# Design review: a minibinder for the fimbrial protein of Erwinia

The target is a fimbrial protein from Erwinia, and the binder is a minibinder of 74 residues.

Target sequence: MNLIGTDINFHGTVVSLACSIAPGDERVLVDFQKVSTKDLYLNKRSSPIPFSIRLADCTTDVFNSVTVTFGGSKNKELPNHLAIVADSPGGAAGVGIGLQMQNGNSIELNKASPAMLLSTGKMSLNFRAFLQGEPDALKNGAIQYGPFTAVANYTLHYQ

Starting binder, the first reference: LRLDIFEFPAKKKNKVKVKINGKVIVEVDVDSSKKFQKQTVIDGVIITVFIKKKKINVVLVSSDDEVEVEVEVQ

Here is the predicted structure of the unmutated complex.
């Protein structure tokens, strides 16, 4: 399709100079339902679960790389971990959510990641998430596991 | 999906604020002499701010048709 002087795609693609967010990834879900409290007490944290931010229609004409900054409500004992919200009274408690780069390096909340090179077309930014037992809950055997949610935001900065 | 597009004449230095339902979600300083793009994604809303043709472009995509959007550029 020839461009007619606009960056807007009427087929529903988000207009940008670098990438658009893939359909569905405006809300990225990570499922921790298979994590047991026994594993948290033994290891202090769960095994990491992979997740991705999927980018579409990427070009390197203007920018060559992207950084990601994650934000959200911070856990009360773990300042670089996301807080959870229990779905009901007496639900999940005593944990925070940690984030990692795919290589296992820790992600600090509200701090830009190392730059990741852009690829033309579709690409994925790959991360891992884990549950971390709060120090006091681990010490006192006070982890409660049950349904919970957590809300994270992210910012992509192209450079 | 809902799509809102805002364009503003760019000054040398610009402060861009985007409010969703009265809350400031994006606040960035933009130097119009440099290439710039930033995308913020929160709770089903994607906000893209970029410089093109010496204009500040703010594009919002939302899964919720009822959100109230305000964009300020200083």
């Amino acid at each position: 399709m020839n461009l007619i002087g606009t960056d807007i795609n009427f087929h529903g693609t988000v207009v940008s100079l670098a990438c658009s967010i893939a359909p569905g990834d405006e809300r990225v879900l990570v499922d921790f339902q298979k994590v047991s409290t026994k594993d948290l007490y033994l290891n202090k944290r769960s095994s990491p679960i992979p997740f991705s931010i999927r980018l579409a229609d990427c070009t390197t004409d203007v920018f060559n790389s992207v950084t990601v900054t994650f934000g959200g409500s911070k856990n009360k004992e773990l300042p670089n971990h996301l807080a959870i919200v229990a779905d009901s009274p007496g639900g999940a408690a005593g944990v925070g959510i940690g984030l990692q780069m795919q290589n296992g390096n820790s992600i600090e909340l509200n701090k830009a990641s190392p730059a990741m090179l852009l690829s033309t077309g579709k690409m994925s930014l790959n991360f891992r998430a884990f549950l971390q037992g709060e120090p006091d809950a681990l010490k006192n055997g006070a982890i409660q596991y049950g349904p919970f949610t957590a809300v994270a935001n992210y910012t992509l900065h192209y450079q | 999906l809902r799509l809102d597009i805002f364009e503003f004449p760019a000054k040398k230095k610009n402060k861009v604020k985007v409010k969703i339902n009265g809350k400031v979600i994006v606040e960035v300083d933009v130097d119009s002499s440099k290439k710039f793009q930033k995308q913020t994604v929160i709770d089903g809303v994607i906000i893209t701010v970029f410089i093109k043709k010496k204009k500040i472009n703010v594009v919002l995509v939302s899964s919720d048709d009822e959100v109230e959007v305000e964009v300020e550029v200083q």

Every structure and every binding outcome described here was computed by a model; none was measured at the bench.

## K35P + S63E

Upon K35P + S63E, the complex with the target is predicted to form more readily, so both substitutions enter the reference. Binder K35 sits in a loop, where it packs against target V62 and F63 and hydrogen-bonds to the backbone of V62. P35 gives up that bond but keeps the packing. At loop position 63, serine only grazes target R27, whereas E63 forms a salt bridge with it, despite lying near the like-charged E26. The new charge pairing may help, but the two changes are not separated here.

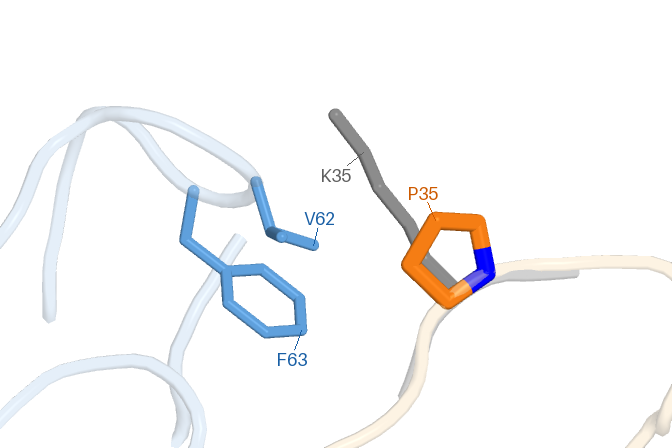
K35P beside target V62 and F63, with the old side chain in gray, the new one in orange and the target in blue. Dashes in these pictures mark polar contacts in a single prediction; the description keeps to bonds found in a majority of the models.

## Q37R + Q39K

With Q37R + Q39K, binding is predicted to come out far weaker than for the reference, which stays unchanged. Both glutamines lie on strand 4. Q37 hydrogen-bonds to target S16 and to the backbone of L17 and A18, while Q39 bonds to Y158 and the backbone of C19. Each also pairs backbone to backbone with the target, Q37 with Y158 and Q39 with L156. The model finds no trustworthy placement for the variant, so its new contacts can't be read. Two long, charged side chains probably suit this closely bonded stretch poorly.

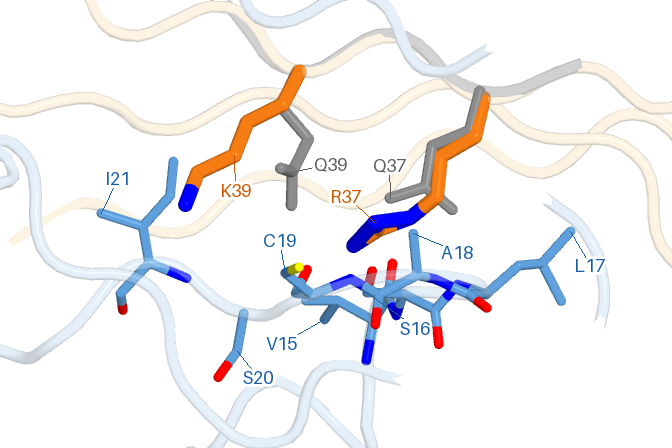
Q37R and Q39K, laid onto the earlier design's pose, near target residues V15 to I21.

## Q37D + E63R

When you put Q37D + E63R into the binder, predicted affinity for the target falls, and the reference stays. D37 still bonds to the backbone of target L17 and A18 and keeps its strand pairing with Y158, but it loses the hydrogen bond to S16 and the packing on L17. R63 trades the salt bridge with target R27 for one with E26. Since a salt bridge exists either way at 63, the shorter side chain at 37 may be the costlier change, though the pair can't settle that.

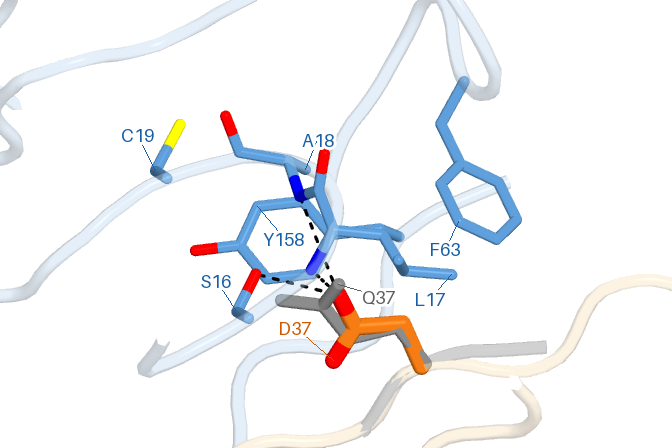
Q37D near target S16, L17, A18, C19, F63 and Y158.

## G44L + I46H

Upon G44L + I46H, the complex is predicted to form much less readily, and neither substitution is kept. G44 is a loop residue whose backbone pairs with that of target E26. I46, on strand 5, packs against I21 and E26. No reliable pose emerges for the variant, so the fate of these contacts is unknown. A plausible reading is that histidine is too polar to replace isoleucine against I21, but leucine at 44 could equally be responsible.

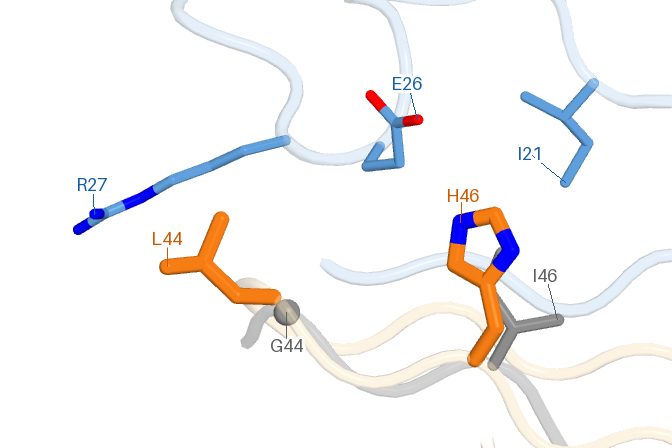
I46H and G44L near target I21, E26 and R27.

## Q39H + E63F

With Q39H + E63F, binding is modelled as far weaker than for the reference, which carries on as before. Q39 holds target Y158 and the backbone of C19 by hydrogen bonds and packs on I21 and Y158. E63 holds R27 by a salt bridge. The model can't place this variant with confidence either. Phenylalanine has no charge to offer R27, which may contribute, but the share owed to each position is unresolved.

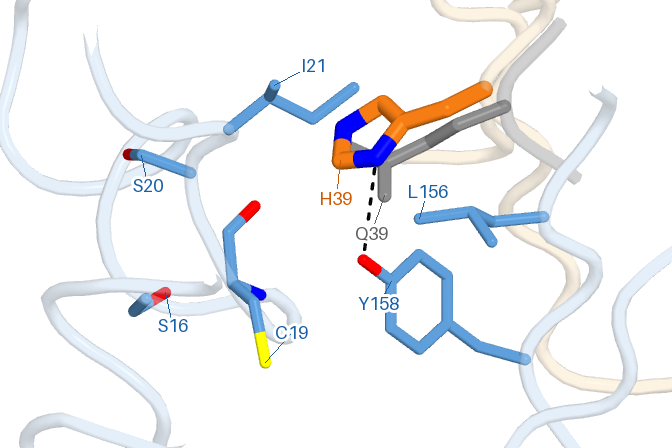
Q39H near target S16, C19, S20, I21, L156 and Y158.

## V41E

When you put V41E into the binder, affinity for the target is predicted to fall sharply, and valine stays. V41 is on strand 4, packed against target I21, E26 and Y154, with its backbone paired to that of Y154. The model reaches no dependable pose with glutamate. Here a single substitution carries the whole effect, and the likely reason is charge: an acid replaces a greasy side chain right beside the acidic E26.

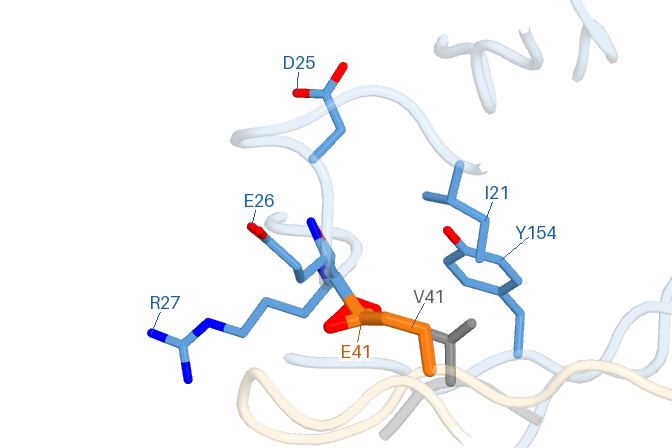
V41E near target I21, D25, E26, R27 and Y154.

## Q39Y + V41I

Upon Q39Y + V41I, the complex is predicted to form far less readily, so the reference is unchanged. The substitutions fall on neighboring contact positions of strand 4: Q39 with its hydrogen bonds to target Y158 and the C19 backbone, and V41 with its packing on I21, E26 and Y154. Once again the variant's pose is too uncertain to interpret. V41I is a mild change that stays greasy, so the bulky aromatic at 39 is the likelier problem, though this isn't isolated.

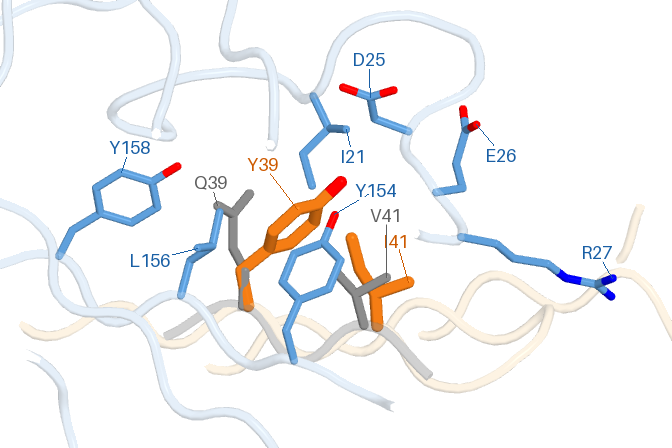
Q39Y and V41I near target I21, D25, E26, R27, Y154, L156 and Y158.

## F36L + V41G

With F36L + V41G, binding is expected to come out far weaker than for the reference, and both substitutions are dropped. F36, on strand 4, only brushes target L17, F63 and H157, while V41 packs firmly on I21, E26 and Y154. The variant yields no pose worth reading. Glycine has no side chain to pack with, which probably matters, but the leucine may add to the loss.

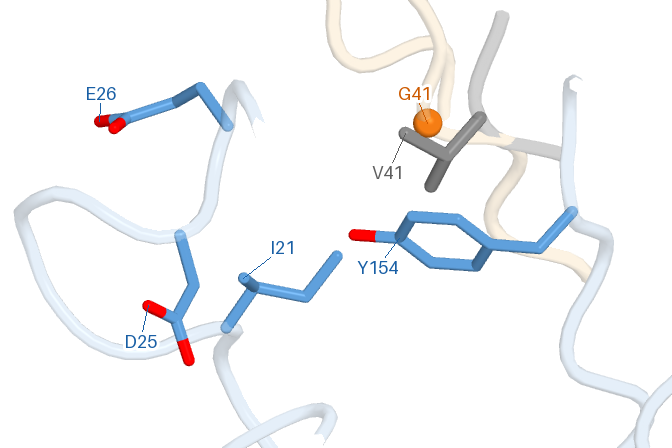
V41G near target I21, D25, E26 and Y154.

## L3K + K52H

When you put L3K + K52H into the binder, affinity for the target is predicted to rise, and both substitutions join the reference. On strand 5, K52 packs on target L17; H52 reaches V14 as well, and neighboring F50 also gains contact with V14. On strand 1, residue 3 is marginal: leucine skims F10, lysine skims V15. Q37 loses its packing on L17 and its bond to the A18 backbone. The wider contact of the histidine ring may explain the gain, but lysine at 3 could contribute.

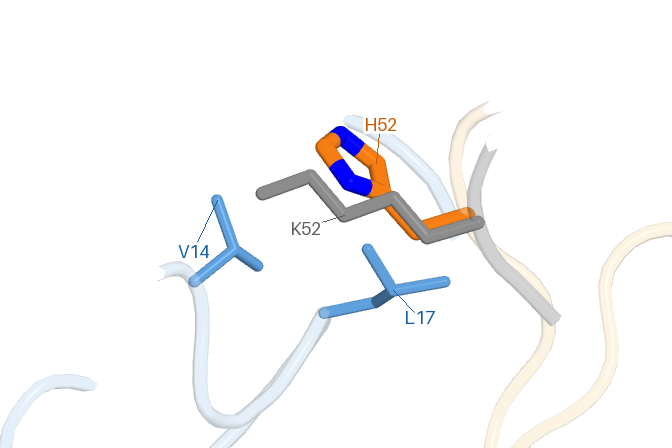
K52H near target V14 and L17.

## D4G

Upon D4G, the complex is predicted to form less readily, and aspartate stays. Residue 4, on strand 1, has no steady contact with the target before or after. What changes is at Q37, which swaps its contacts with S16 and the L17 backbone for packing on L17 and A18 and a bond to the A18 backbone. These contacts don't explain the loss.

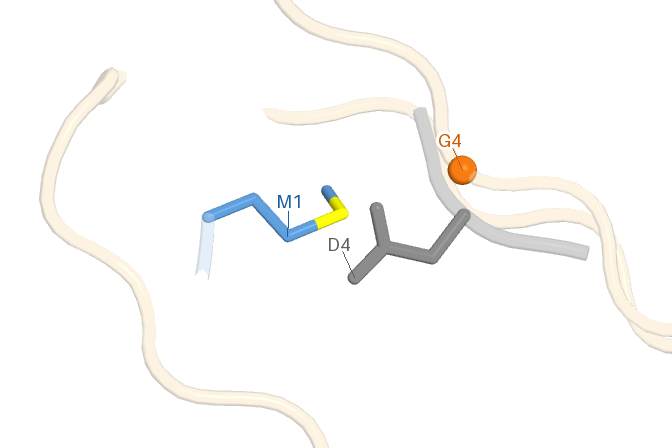
D4G, with target M1 nearby.

## F36H + K38R

With F36H + K38R, binding is predicted to come out weaker than for the reference, which remains in place. H36 brushes the same target residues as phenylalanine did: L17, F63 and H157. On the same strand, K38 packs on T155 and H157, while R38 keeps only T155. Q37 gains bonds to the backbone of A18 and C19, yet V59 loses its packing on V15. The lost H157 contact may count against arginine, but the blend hides each share.

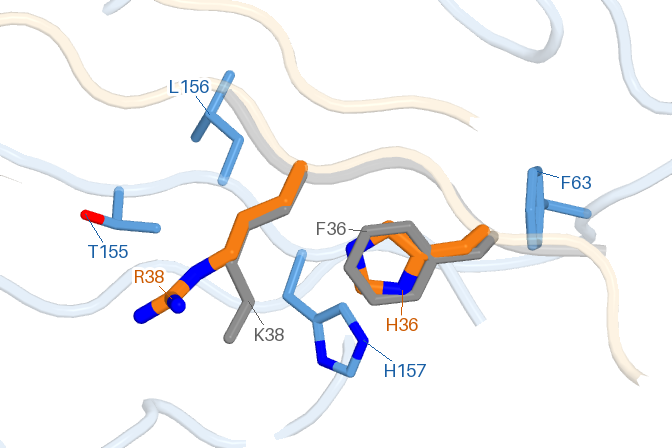
K38R and F36H near target F63, T155, L156 and H157.

## P35N + F50Y

When you put P35N + F50Y into the binder, predicted affinity for the target falls, and the reference keeps both original residues. N35 packs on target V62 and F63 just as proline does. F50, on strand 5, packs on V14, V15, S16 and L17; Y50 holds only V15 and L17, while adding a hydrogen bond to the V15 backbone. H52 also loses L17. The added hydroxyl may sit awkwardly in this largely greasy patch, though N35 isn't ruled out.

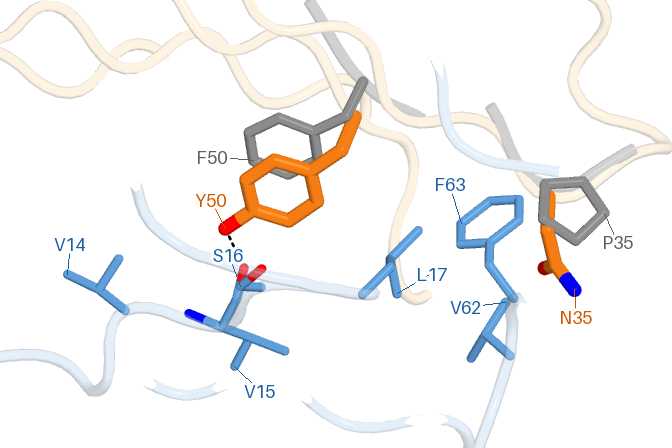
F50Y and P35N near target V14, V15, S16, L17, V62 and F63.

## P35K

Upon P35K, the complex is predicted to form less readily, so proline stays. This restores the starting residue on its own. K35 regains its hydrogen bond to the backbone of target V62 and still packs on V62 and F63, yet the result is worse. Q37 also trades its S16 contacts for A18. Proline's rigidity may be worth more in this loop than the extra bond.

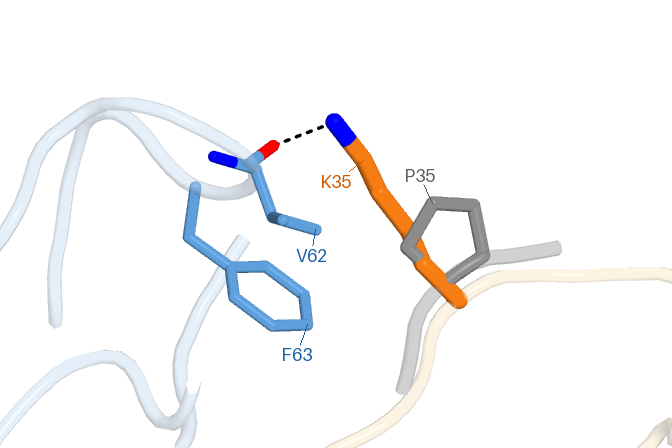
P35K near target V62 and F63.

## K38E

With K38E, binding is predicted to come out stronger than for the reference, and glutamate is carried forward. E38 keeps lysine's packing on target T155 and H157 and adds a hydrogen bond to H157. As the only substitution, it takes the credit. An acidic side chain is a natural partner for histidine, which probably accounts for the improvement.

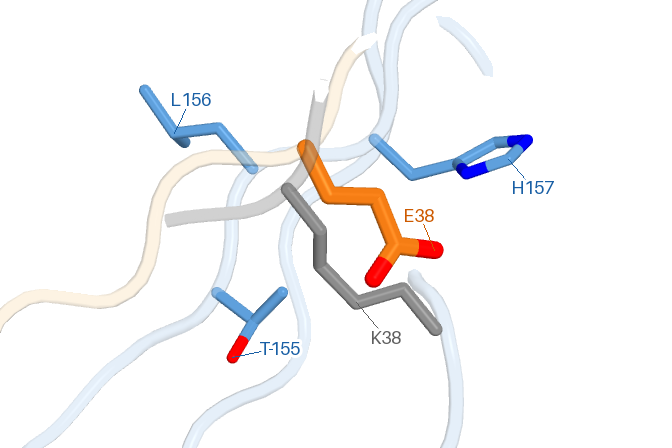
K38E near target T155, L156 and H157.

## I46L + F50V

When you put I46L + F50V into the binder, affinity for the target is predicted to hold about level, and the reference is left as it was. L46 keeps target I21 but loses E26; V50 keeps L17 but loses V15 and S16. Elsewhere, I5 loses T13 and D43 loses its salt bridge with R27, while F36 packs on H157 and Q37 gains bonds to the backbone of A18 and C19. The gains and losses may roughly cancel, with both positions still greasy.

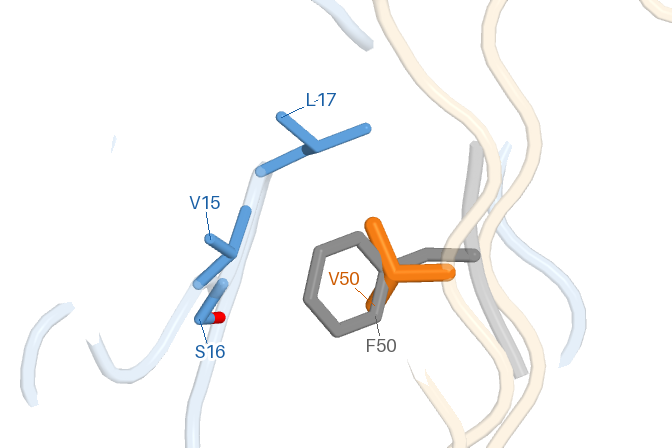
F50V near target V15, S16 and L17.

## F36M

Upon F36M, the complex is predicted to form less readily, and phenylalanine stays. M36 still brushes target L17 and F63 but no longer touches H157, while Q37 gains a bond to the C19 backbone. With only this position changed, the loss belongs to methionine. The aromatic ring may simply suit H157 better.

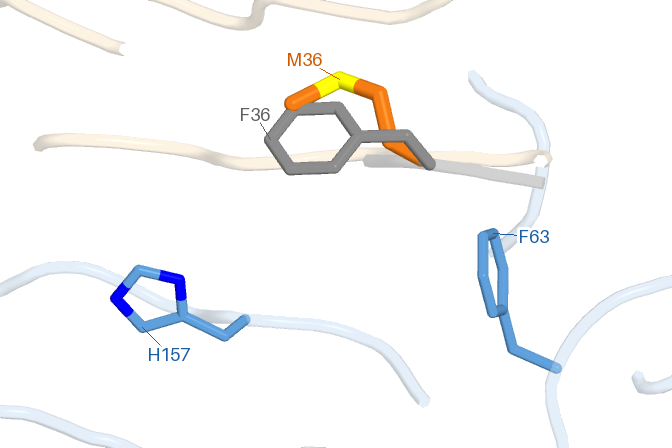
F36M near target F63 and H157.

## V41K + I42Y

With V41K + I42Y, binding is modelled as weaker than for the reference, which is retained. K41 bonds to the backbone of target D25 and keeps E26, Y154 and its strand pairing, but loses I21. Y42 packs on N153 as isoleucine did. The whole pose shifts, costing I5 its contact with T13 and I46 its contact with E26. Lysine's charge probably fits poorly against I21, but tyrosine may share the blame.

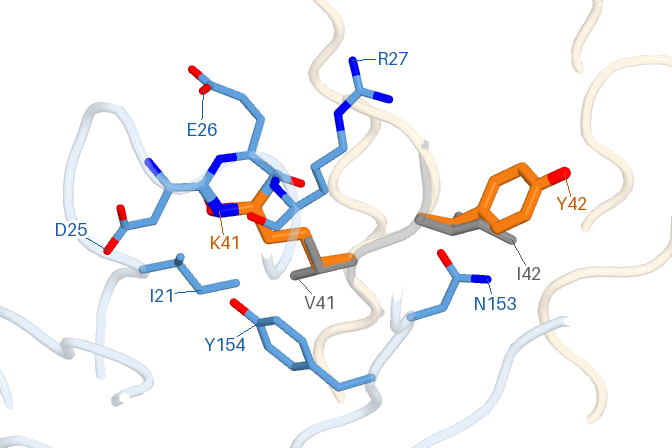
V41K and I42Y near target I21, D25, E26, R27, N153 and Y154.

## F36E + Q37L

When you put F36E + Q37L into the binder, affinity for the target is predicted to fall steeply, and neither is kept. E36 packs on target H157. L37 packs on L17, F63 and Y158 and keeps its backbone pairing with Y158, but loses the bond to the L17 backbone. The pose shifts, and Q39 loses its bond to the C19 backbone. Leucine can't hydrogen-bond through its side chain, a likely part of the cost.

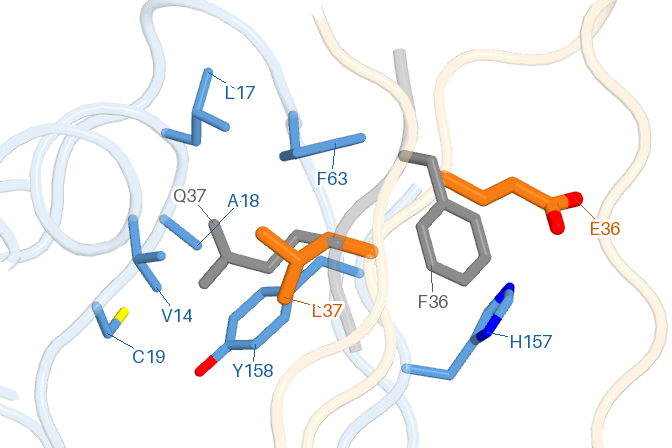
Q37L and F36E near target V14, L17, A18, C19, F63, H157 and Y158.

## K3V + F8V

Upon K3V + F8V, the complex is predicted to form less readily, so both original residues stay. K3 only skims target V15, V3 touches nothing steadily, and position 8 has no steady contact either way. The pose shifts, with I5 losing T13 and F50 losing S16. The direct contacts are too slight to explain the result.

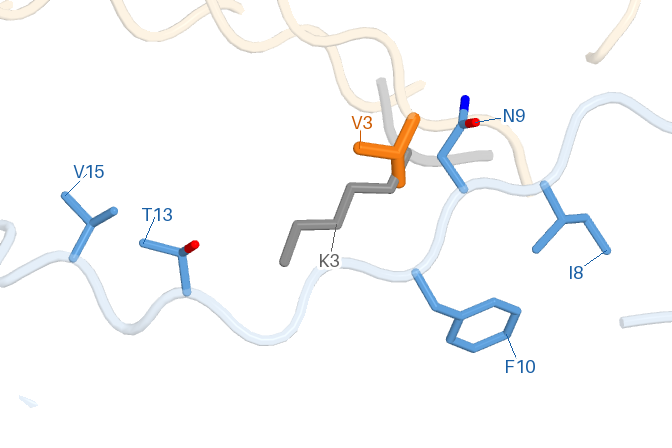
K3V near target I8, N9, F10, T13 and V15.

## The best design

The reference set by K38E is the overall best. It carries L3K, K35P, K38E, K52H and S63E, and is predicted to bind far better than the starting design.

Final binder sequence: LRKDIFEFPAKKKNKVKVKINGKVIVEVDVDSSKPFQEQTVIDGVIITVFIHKKKINVVLVSEDDEVEVEVEVQ

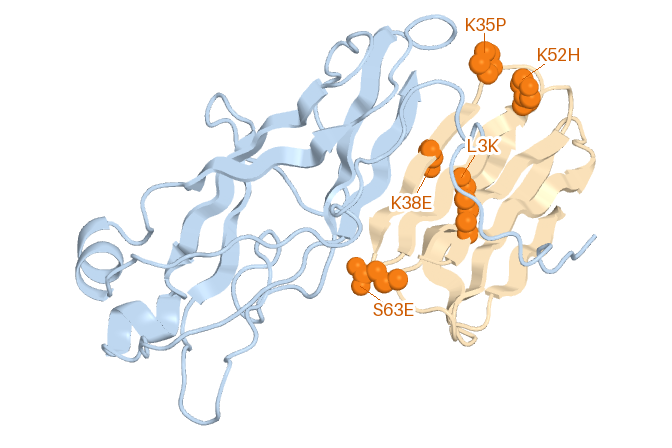
The whole final complex, target in pale blue and binder in pale orange, with the side chains that differ from the start as orange spheres.

## What this target wants from a binder

The predictions favor a strand 4 that pairs along target residues 154 to 158. Positions 37 and 39 seem to need glutamine, an uncharged side chain able to hydrogen-bond with the target's backbone; every replacement tried lost ground, though always alongside another change. Position 41 wants a small, greasy residue, and acid there is clearly disfavored. Position 38 favors glutamate facing H157, and 36 favors phenylalanine over methionine.

On strand 5, positions 46 and 50 appear to need greasy side chains, with some freedom of shape. Histidine at 52 looks useful against V14 and L17, though it arrived with lysine at 3. In the loops, proline beats lysine at 35, glutamate at 63 is a reasonable partner for R27, and glycine at 44 is best left alone, the last two resting on paired changes.

Avoid charge against I21, and don't assume that one more hydrogen bond means a better binder. Be careful, too, with residues that don't touch the target: D4G was predicted to weaken binding without a contact to explain it.